The target is the secondary thiamine-phosphate synthase enzyme.

Target sequence: MFTDITDDIQAIVPNKFQGLVNIYSPHSTCSVFQTENELLHLVDVRFFLDNLVPYAKEPEGKQRNVKYLHDLISLRADVPADERINGHSHIRSLFFNSSENVPIKDSKLLLGKWKRIFFVELDPMRKRELIVTFINGHN

Starting nanobody, numbered sequentially along the chain: EVQLVESGGGLVQPGGSLTLSCAASGFEFSETPMAWYRQAPGKKRELVAFINIGDLEIYMDSVKGRFTISRDNAKNSVYLQMNSLRAEDTAVYYCAAIERRTLGISWGQGTLVTVSS

The predicted pose of the binder on its target:
Amino acid sequence: MFTDITDDIQAIVPNKFQGLVNIYSPHSTCSVFQTENELLHLVDVRFFLDNLVPYAKEPEGKQRNVKYLHDLISLRADVPADERINGHSHIRSLFFNSSENVPIKDSKLLLGKWKRIFFVELDPMRKRELIVTFINGHN
Amino acid sequence: EVQLVESGGGLVQPGGSLTLSCAASGFEFSETPMAWYRQAPGKKRELVAFINIGDLEIYMDSVKGRFTISRDNAKNSVYLQMNSLRAEDTAVYYCAAIERRTLGISWGQGTLVTVSS
């Protein structure tokens, strides 16, 4: 669900750069956000998402009384036959950003001591893709 | 000794396609993020695309939707599929291996891509 991408983004910042990086997640069930990389905190985030927008089925056959109309998308003629049951993932993505902007000084991301950049994957097994734009600041 | 050998460059017309390949050796490829950079005459070397060890793909906005990076860990190879090529894509393209802890970069020798009528 959460992948710390901070080092990947730092690796691609141009030399002698000052400005912003825009990090855009183009997939509807993926997002970016910034938080602490701490295991108990990330577990709390997962529990929050499950309480707010639960998956319609439990792994061990326990049926939740939650229905999403988007889970019926496979009944539409214009949808690939392998479309996944992911109505919860589409709704969950609305609580995250499609993009993040991070200031850069001397080619370094200006992140606070504990802040990390995360790629959020709310529907696993999708292709993982981000688009970046480097925006020069005033010198 | 890290070695990165690019191939697949050449002359192509605008709107055309090329596939670049990079054969890697001398390091643990499956544990190494890989990238393609390019350098046009008189310009700084710039990122084109990046792929991490978990297959996350990162693209510059200028190539969005036209270029695709991929890796094959069984063949120790990284690829760049370039479609809808434009004159501004003319550059020497470099394969890069990125050390995650140090952010050090190992470079290939480059392969020239020329997009011209």

All structures and outcomes here are computed rather than measured, so treat them as plausible predictions that remain unverified.

## Variant 1: E57D

E57D, in the binder's CDR2, comes out far behind the starting design in the prediction. E57 rests against target K127 and forms a salt bridge with it, while its backbone hydrogen-bonds to the backbone of R128 and L130 in a target strand. Aspartate keeps the charge on a side chain one methylene shorter, but the variant has no reliably modelled binding position. A carboxylate so close to the main chain may disturb the backbone pairing, since aspartate is generally a poor strand former.

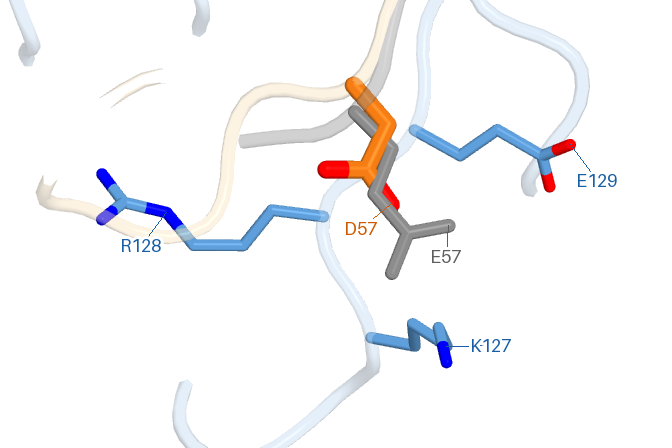
E57D laid onto the earlier design's pose, with the old side chain in gray, the new one in orange and target K127, R128 and E129 in blue. These views use one predicted model apiece and draw its polar contacts as dashes; a bond that most other predictions lack is treated as absent in the text.

## Variant 2: I58Y

The CDR2 replacement I58Y gives a much poorer predicted binder than the start. I58 touches I12 on the target helix and V132 on the target strand, a hydrophobic spot suited to a compact aliphatic group. The tyrosine variant cannot be placed with confidence, so its contacts are unknown. A long ring with a polar tip is probably a poor match for that space.

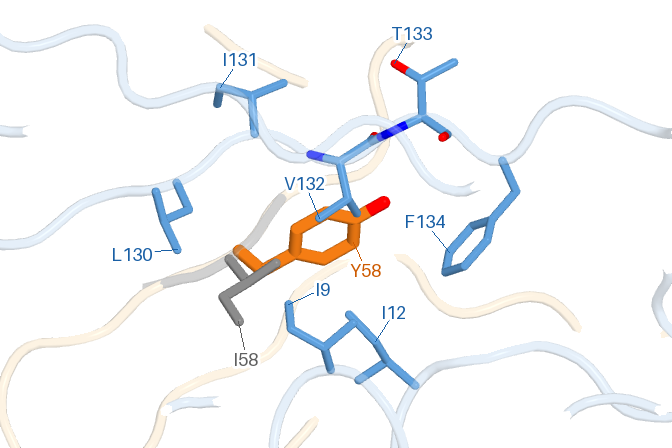
I58Y superimposed on the earlier pose, among target I9, I12 and L130 through F134.

## Variant 3: Y59V

Y59V, also in CDR2, is expected to hurt badly. In the starting design, the Y59 side chain lies across target E129 and I131, and its backbone pairs with target L130 and V132. Valine has the same backbone groups and normally suits strands, yet no dependable complex emerges. It may be too short to cover the surface that tyrosine reaches.

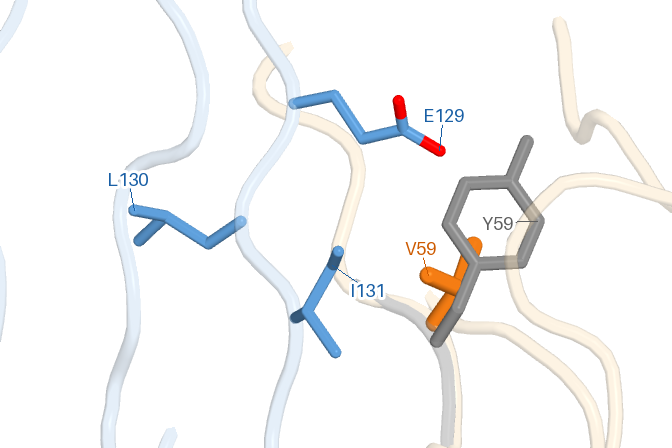
Y59V beside target E129, L130 and I131.

## Variant 4: L56P

With L56P in CDR2, the nanobody is predicted to bind far worse than the start. L56 nestles among target I5, F119, R128, E129 and L130, where it can meet both hydrophobic side chains and the nonpolar parts of charged ones. The proline variant's position on the target is uncertain. Proline lacks leucine's reach and restricts the backbone just before the paired segment, and either effect could be responsible.

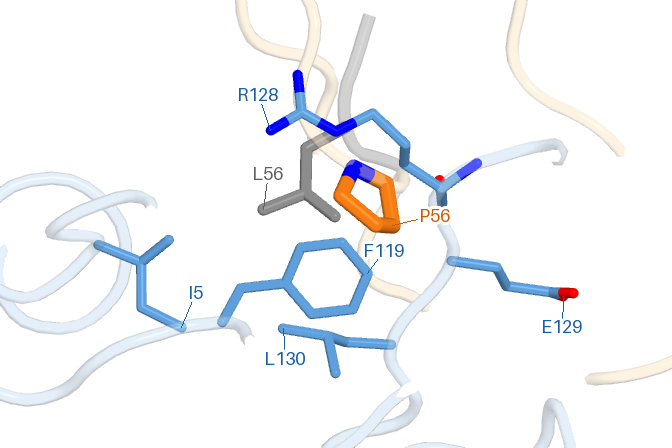
L56P overlaid on the earlier pose, with target I5, F119, R128, E129 and L130.

## Variant 5: Y59H

Y59H falls well behind the starting design in the prediction. Histidine keeps a flat ring at this CDR2 position, but there is no trustworthy pose to show whether it still covers target E129 and I131. It is smaller and more polar than tyrosine. Taken with the valine result, this suggests that the site needs enough nonpolar surface, far enough from the backbone.

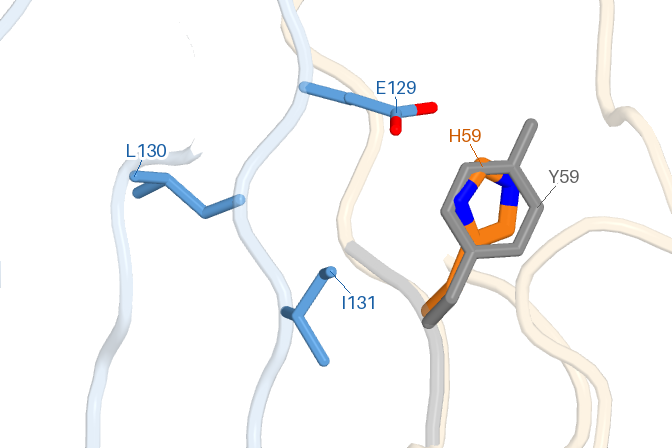
Y59H next to target strand residues E129, L130 and I131.

## Variant 6: L56V

The nanobody carrying L56V is a far poorer predicted binder than the start. Leucine's fit against target F119, L130 and their neighbours gives way to an unresolved binding mode. Valine is hydrophobic and imposes none of proline's ring constraints, so backbone strain is unlikely to explain both results at this CDR2 position. A simpler inference is that neither side chain reaches as far into the patch as leucine.

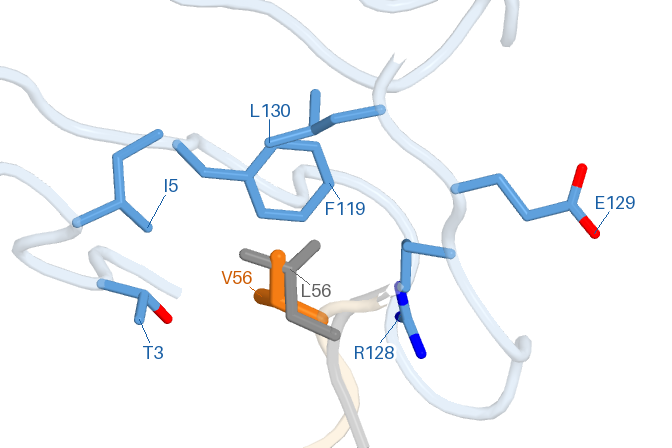
L56V with target T3, I5, F119 and R128 through L130.

## Variant 7: N52H

A large drop in predicted binding follows N52H in CDR2, leaving the starting design as the running best. N52 sits against D8 on the target helix and hydrogen-bonds to it, a natural role for a small amide facing a carboxylate. The histidine variant yields no convincing docked arrangement. Histidine can also donate a hydrogen bond, but its bulkier ring may present the donor at an unsuitable distance or angle.

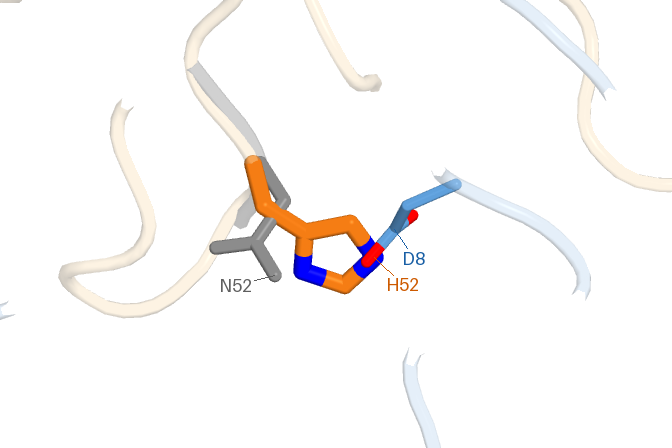
N52H placed on the earlier pose, beside target D8.

## Variant 8: E28T

E28T, in CDR1, comes out ahead in the prediction and becomes the running best. Neither glutamate nor threonine makes a lasting contact with the target here, so the contacts do not explain the gain. Removing a negative charge or changing the loop's preferred shape could act indirectly, but both ideas are speculative. T28 is carried forward.

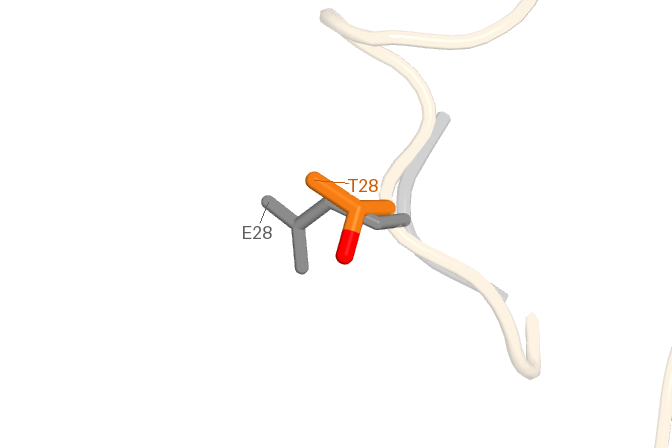
E28T on the binder, with no target residue near enough to be drawn.

## Variant 9: Y59L

Y59L, made on the E28T design, is predicted to bind about as well as that running best. Leucine reproduces tyrosine's contacts in CDR2, lying against target E129 and I131 while its backbone pairs with L130 and V132. The ring and hydroxyl therefore look dispensable. Leucine is longer than valine and less polar than histidine, which may be why it is tolerated, although those two were tried without T28. With no clear gain, Y59 stays.

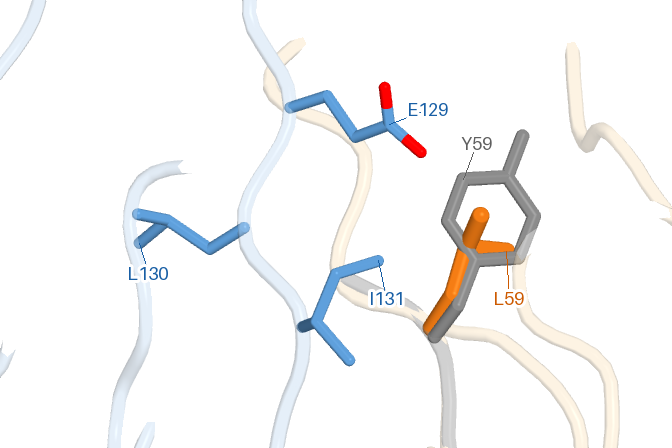
Y59L alongside target E129, L130 and I131.

## Variant 10: I58W

The prediction puts I58W far behind the running best. In that design, I58 of CDR2 has target V132 as its steady partner. Tryptophan offers much more hydrophobic surface, but the modelled complex is too uncertain to show it being used. As with tyrosine, a large ring may crowd the space between the target's helix and strand.

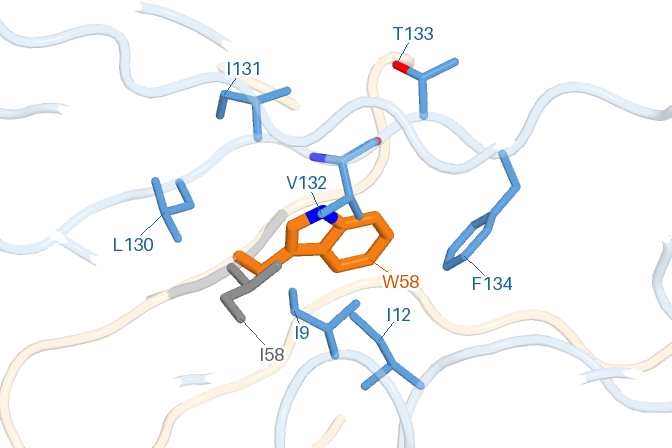
I58W mapped onto the earlier pose, with target I9, I12 and L130 through F134.

## Variant 11: I58L

I58L is expected to hurt severely, so the E28T design remains the running best. Isoleucine rests on target V132, whereas the leucine variant has no well-defined placement. The two residues are isomers, so size alone cannot account for the results at this CDR2 position. Isoleucine branches at the beta carbon, which favors an extended backbone and gives it a shape that leucine, tyrosine and tryptophan all lack. That may be what matters here.

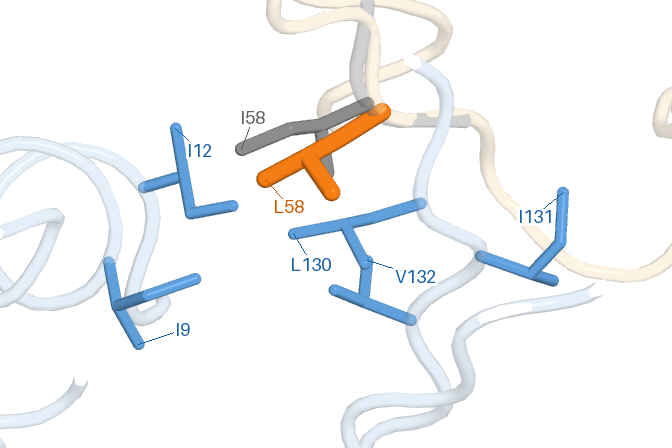
I58L set onto the earlier pose, near target I9, I12, L130, I131 and V132.

## Variant 12: E57A

E57A in CDR2 gives a better predicted binder and joins E28T in the running best. Alanine gives up the salt bridge to target K127 but keeps the backbone hydrogen bonds to R128 and L130. Nearby, binder Y59 also stops touching target E129.

Lost contacts do not by themselves explain a gain, but they suggest that the backbone pairing matters more than the charge. Exposed salt bridges often contribute little, because they cost hydration and side-chain freedom. Alanine may leave the pairing undisturbed, while aspartate, despite its matching charge, may interfere with it.

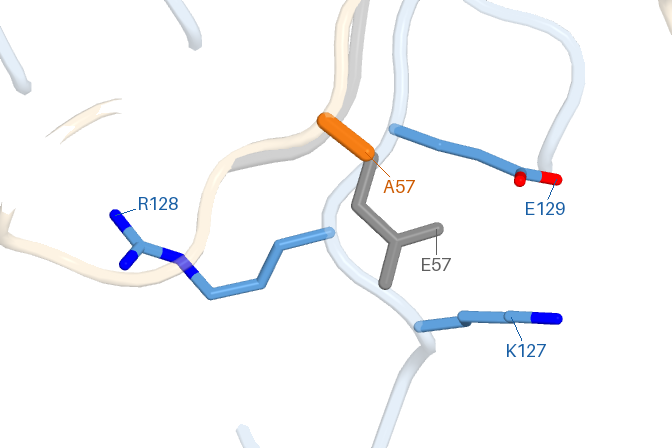
E57A with target K127, R128 and E129.

## Variant 13: L56Y

With L56Y, predicted binding is much worse than for the running best. L56 of CDR2 contacts target F119, R128, E129 and L130 in that design. An aromatic ring could in principle stack on F119, but no credible pose supports this. Tyrosine is probably too bulky or rigid for the patch, just as proline and valine seem too short. L56 is retained.

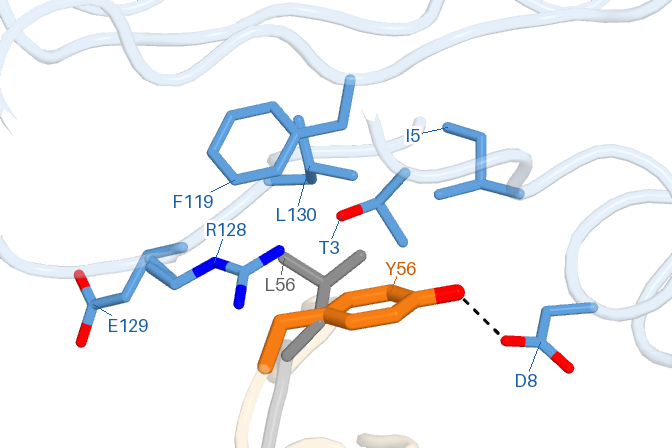
L56Y amid target T3, I5, D8, F119 and R128 through L130.

## Variant 14: F50L

F50L, at the start of CDR2, trails the running best by a wide margin in the prediction. F50 lies against D8 and I12 of the target helix, residues about one turn apart. Leucine keeps the hydrophobic character, but its contacts cannot be read from the uncertain complex. The broad, flat ring plausibly spans this helical face in a way that a smaller branched side chain cannot.

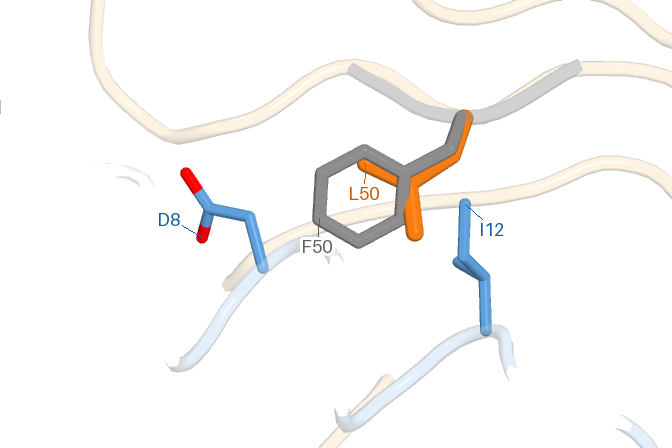
F50L aligned to the earlier pose, facing target D8 and I12.

## Variant 15: P33N

P33N in CDR1 is expected to help, and it enters the running best alongside E28T/E57A. P33 has no persistent contact with the target, whereas N33 hydrogen-bonds to target D8. Proline has no hydrogen-bond donor, and asparagine supplies one to an acidic residue already engaged by binder N52. The new bond is a likely source of the gain, though freeing the backbone from proline's ring could also contribute.

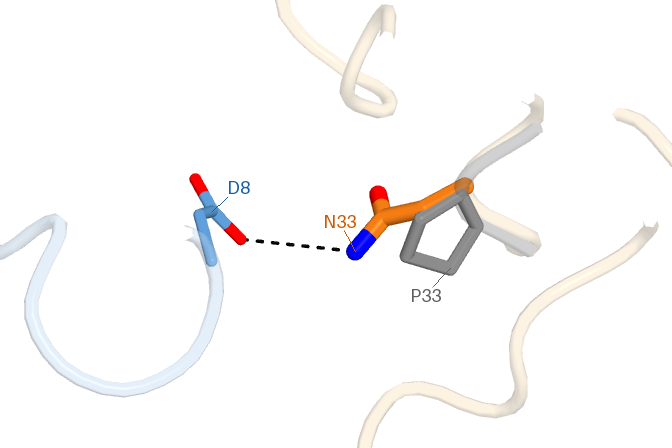
P33N beside target D8.

## Variant 16: D55G

D55G leaves predicted binding essentially level with the running best and is not carried forward. This CDR2 residue only grazes target R128, whether it is aspartate or glycine. An acid near an arginine can look important, but removing the side chain makes little difference, which suggests that the pair contributes little.

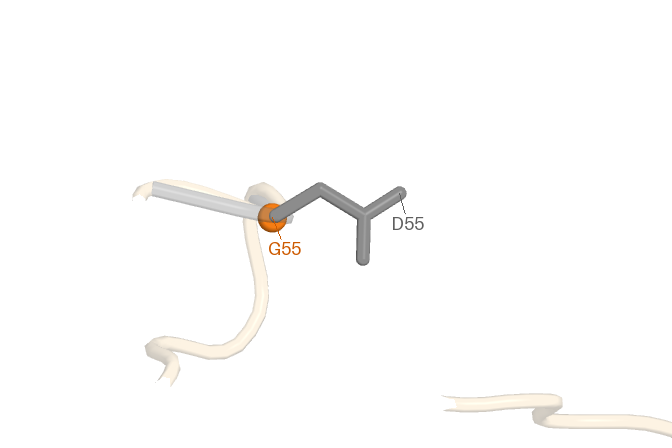
D55G on the binder, with no target residue within drawing distance.

## Variant 17: I58W

I58W, now made on the E28T/P33N/E57A running best, is predicted to bind far worse. I58 still sits against target V132, and the tryptophan variant again lacks a reliable pose. The replacements at binder positions 33 and 57 apparently do nothing to make room for a large ring in this part of CDR2.

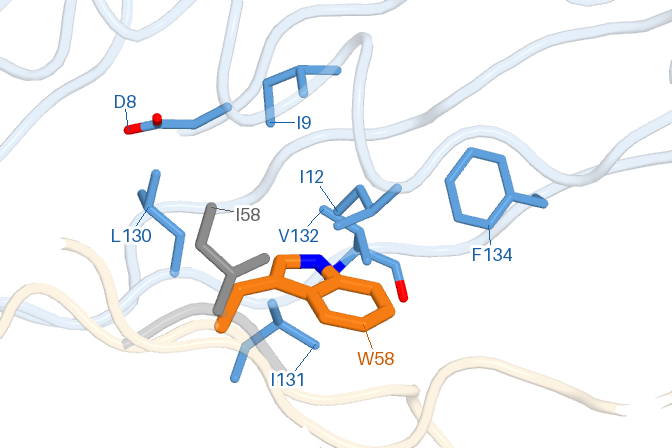
I58W laid over the earlier pose, with target D8, I9, I12, L130, I131, V132 and F134.

## The overall best and what the target wants

The best design is E28T/P33N/E57A. It comes out far ahead of the start in the prediction, and its interface is modelled with confidence.

Final sequence: EVQLVESGGGLVQPGGSLTLSCAASGFTFSETNMAWYRQAPGKKRELVAFINIGDLAIYMDSVKGRFTISRDNAKNSVYLQMNSLRAEDTAVYYCAAIERRTLGISWGQGTLVTVSS

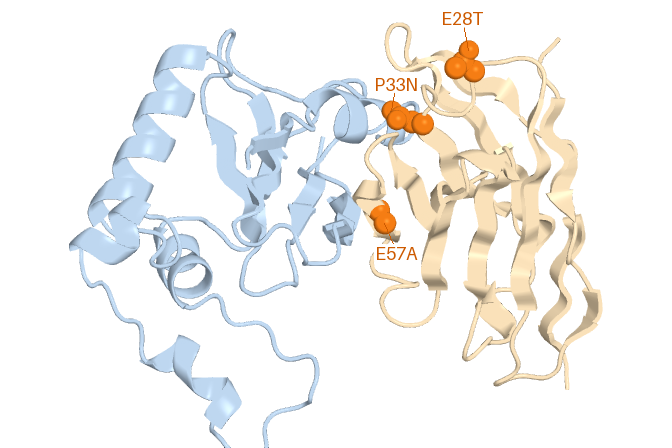
The whole final complex, with the target in pale blue, the binder in pale orange and the E28T/P33N/E57A side chains as orange spheres.

The predictions favor a binder that pairs its backbone with the target strand from R128 to V132, here through A57, Y59 and framework D61. Around that pairing, binder G54 hydrogen-bonds to target R128 and binder D61 to target T133, while framework M60 and K64 lie against target F134 and I131, respectively.

Along this stretch, side-chain shape appears to matter more than charge. Binder position 56 favors leucine for the patch around target F119 and L130, and position 58 favors isoleucine against target V132. Position 59 accepts tyrosine or leucine, suggesting a need for nonpolar reach. At position 57, alanine does better than either acid, so the salt bridge to target K127 appears unnecessary.

On the target helix, the predictions favor small amide donors at binder positions 33 and 52 for D8, and phenylalanine at position 50 across D8 and I12. Binder L47 also covers target I12, and L103 in CDR3 covers target Q10 and A11, although neither leucine is varied here. Away from the main contacts, binder position 28 favors threonine over glutamate for unclear reasons, and position 55 takes aspartate or glycine about equally well.

The binder replacements to avoid, according to the predictions, are proline, valine or tyrosine at 56, aspartate at 57, leucine or large rings at 58, valine or histidine at 59, histidine at 52 and leucine at 50. Several of these look conservative on paper, so keeping a residue's charge or hydrophobicity is not enough to preserve predicted binding to this target.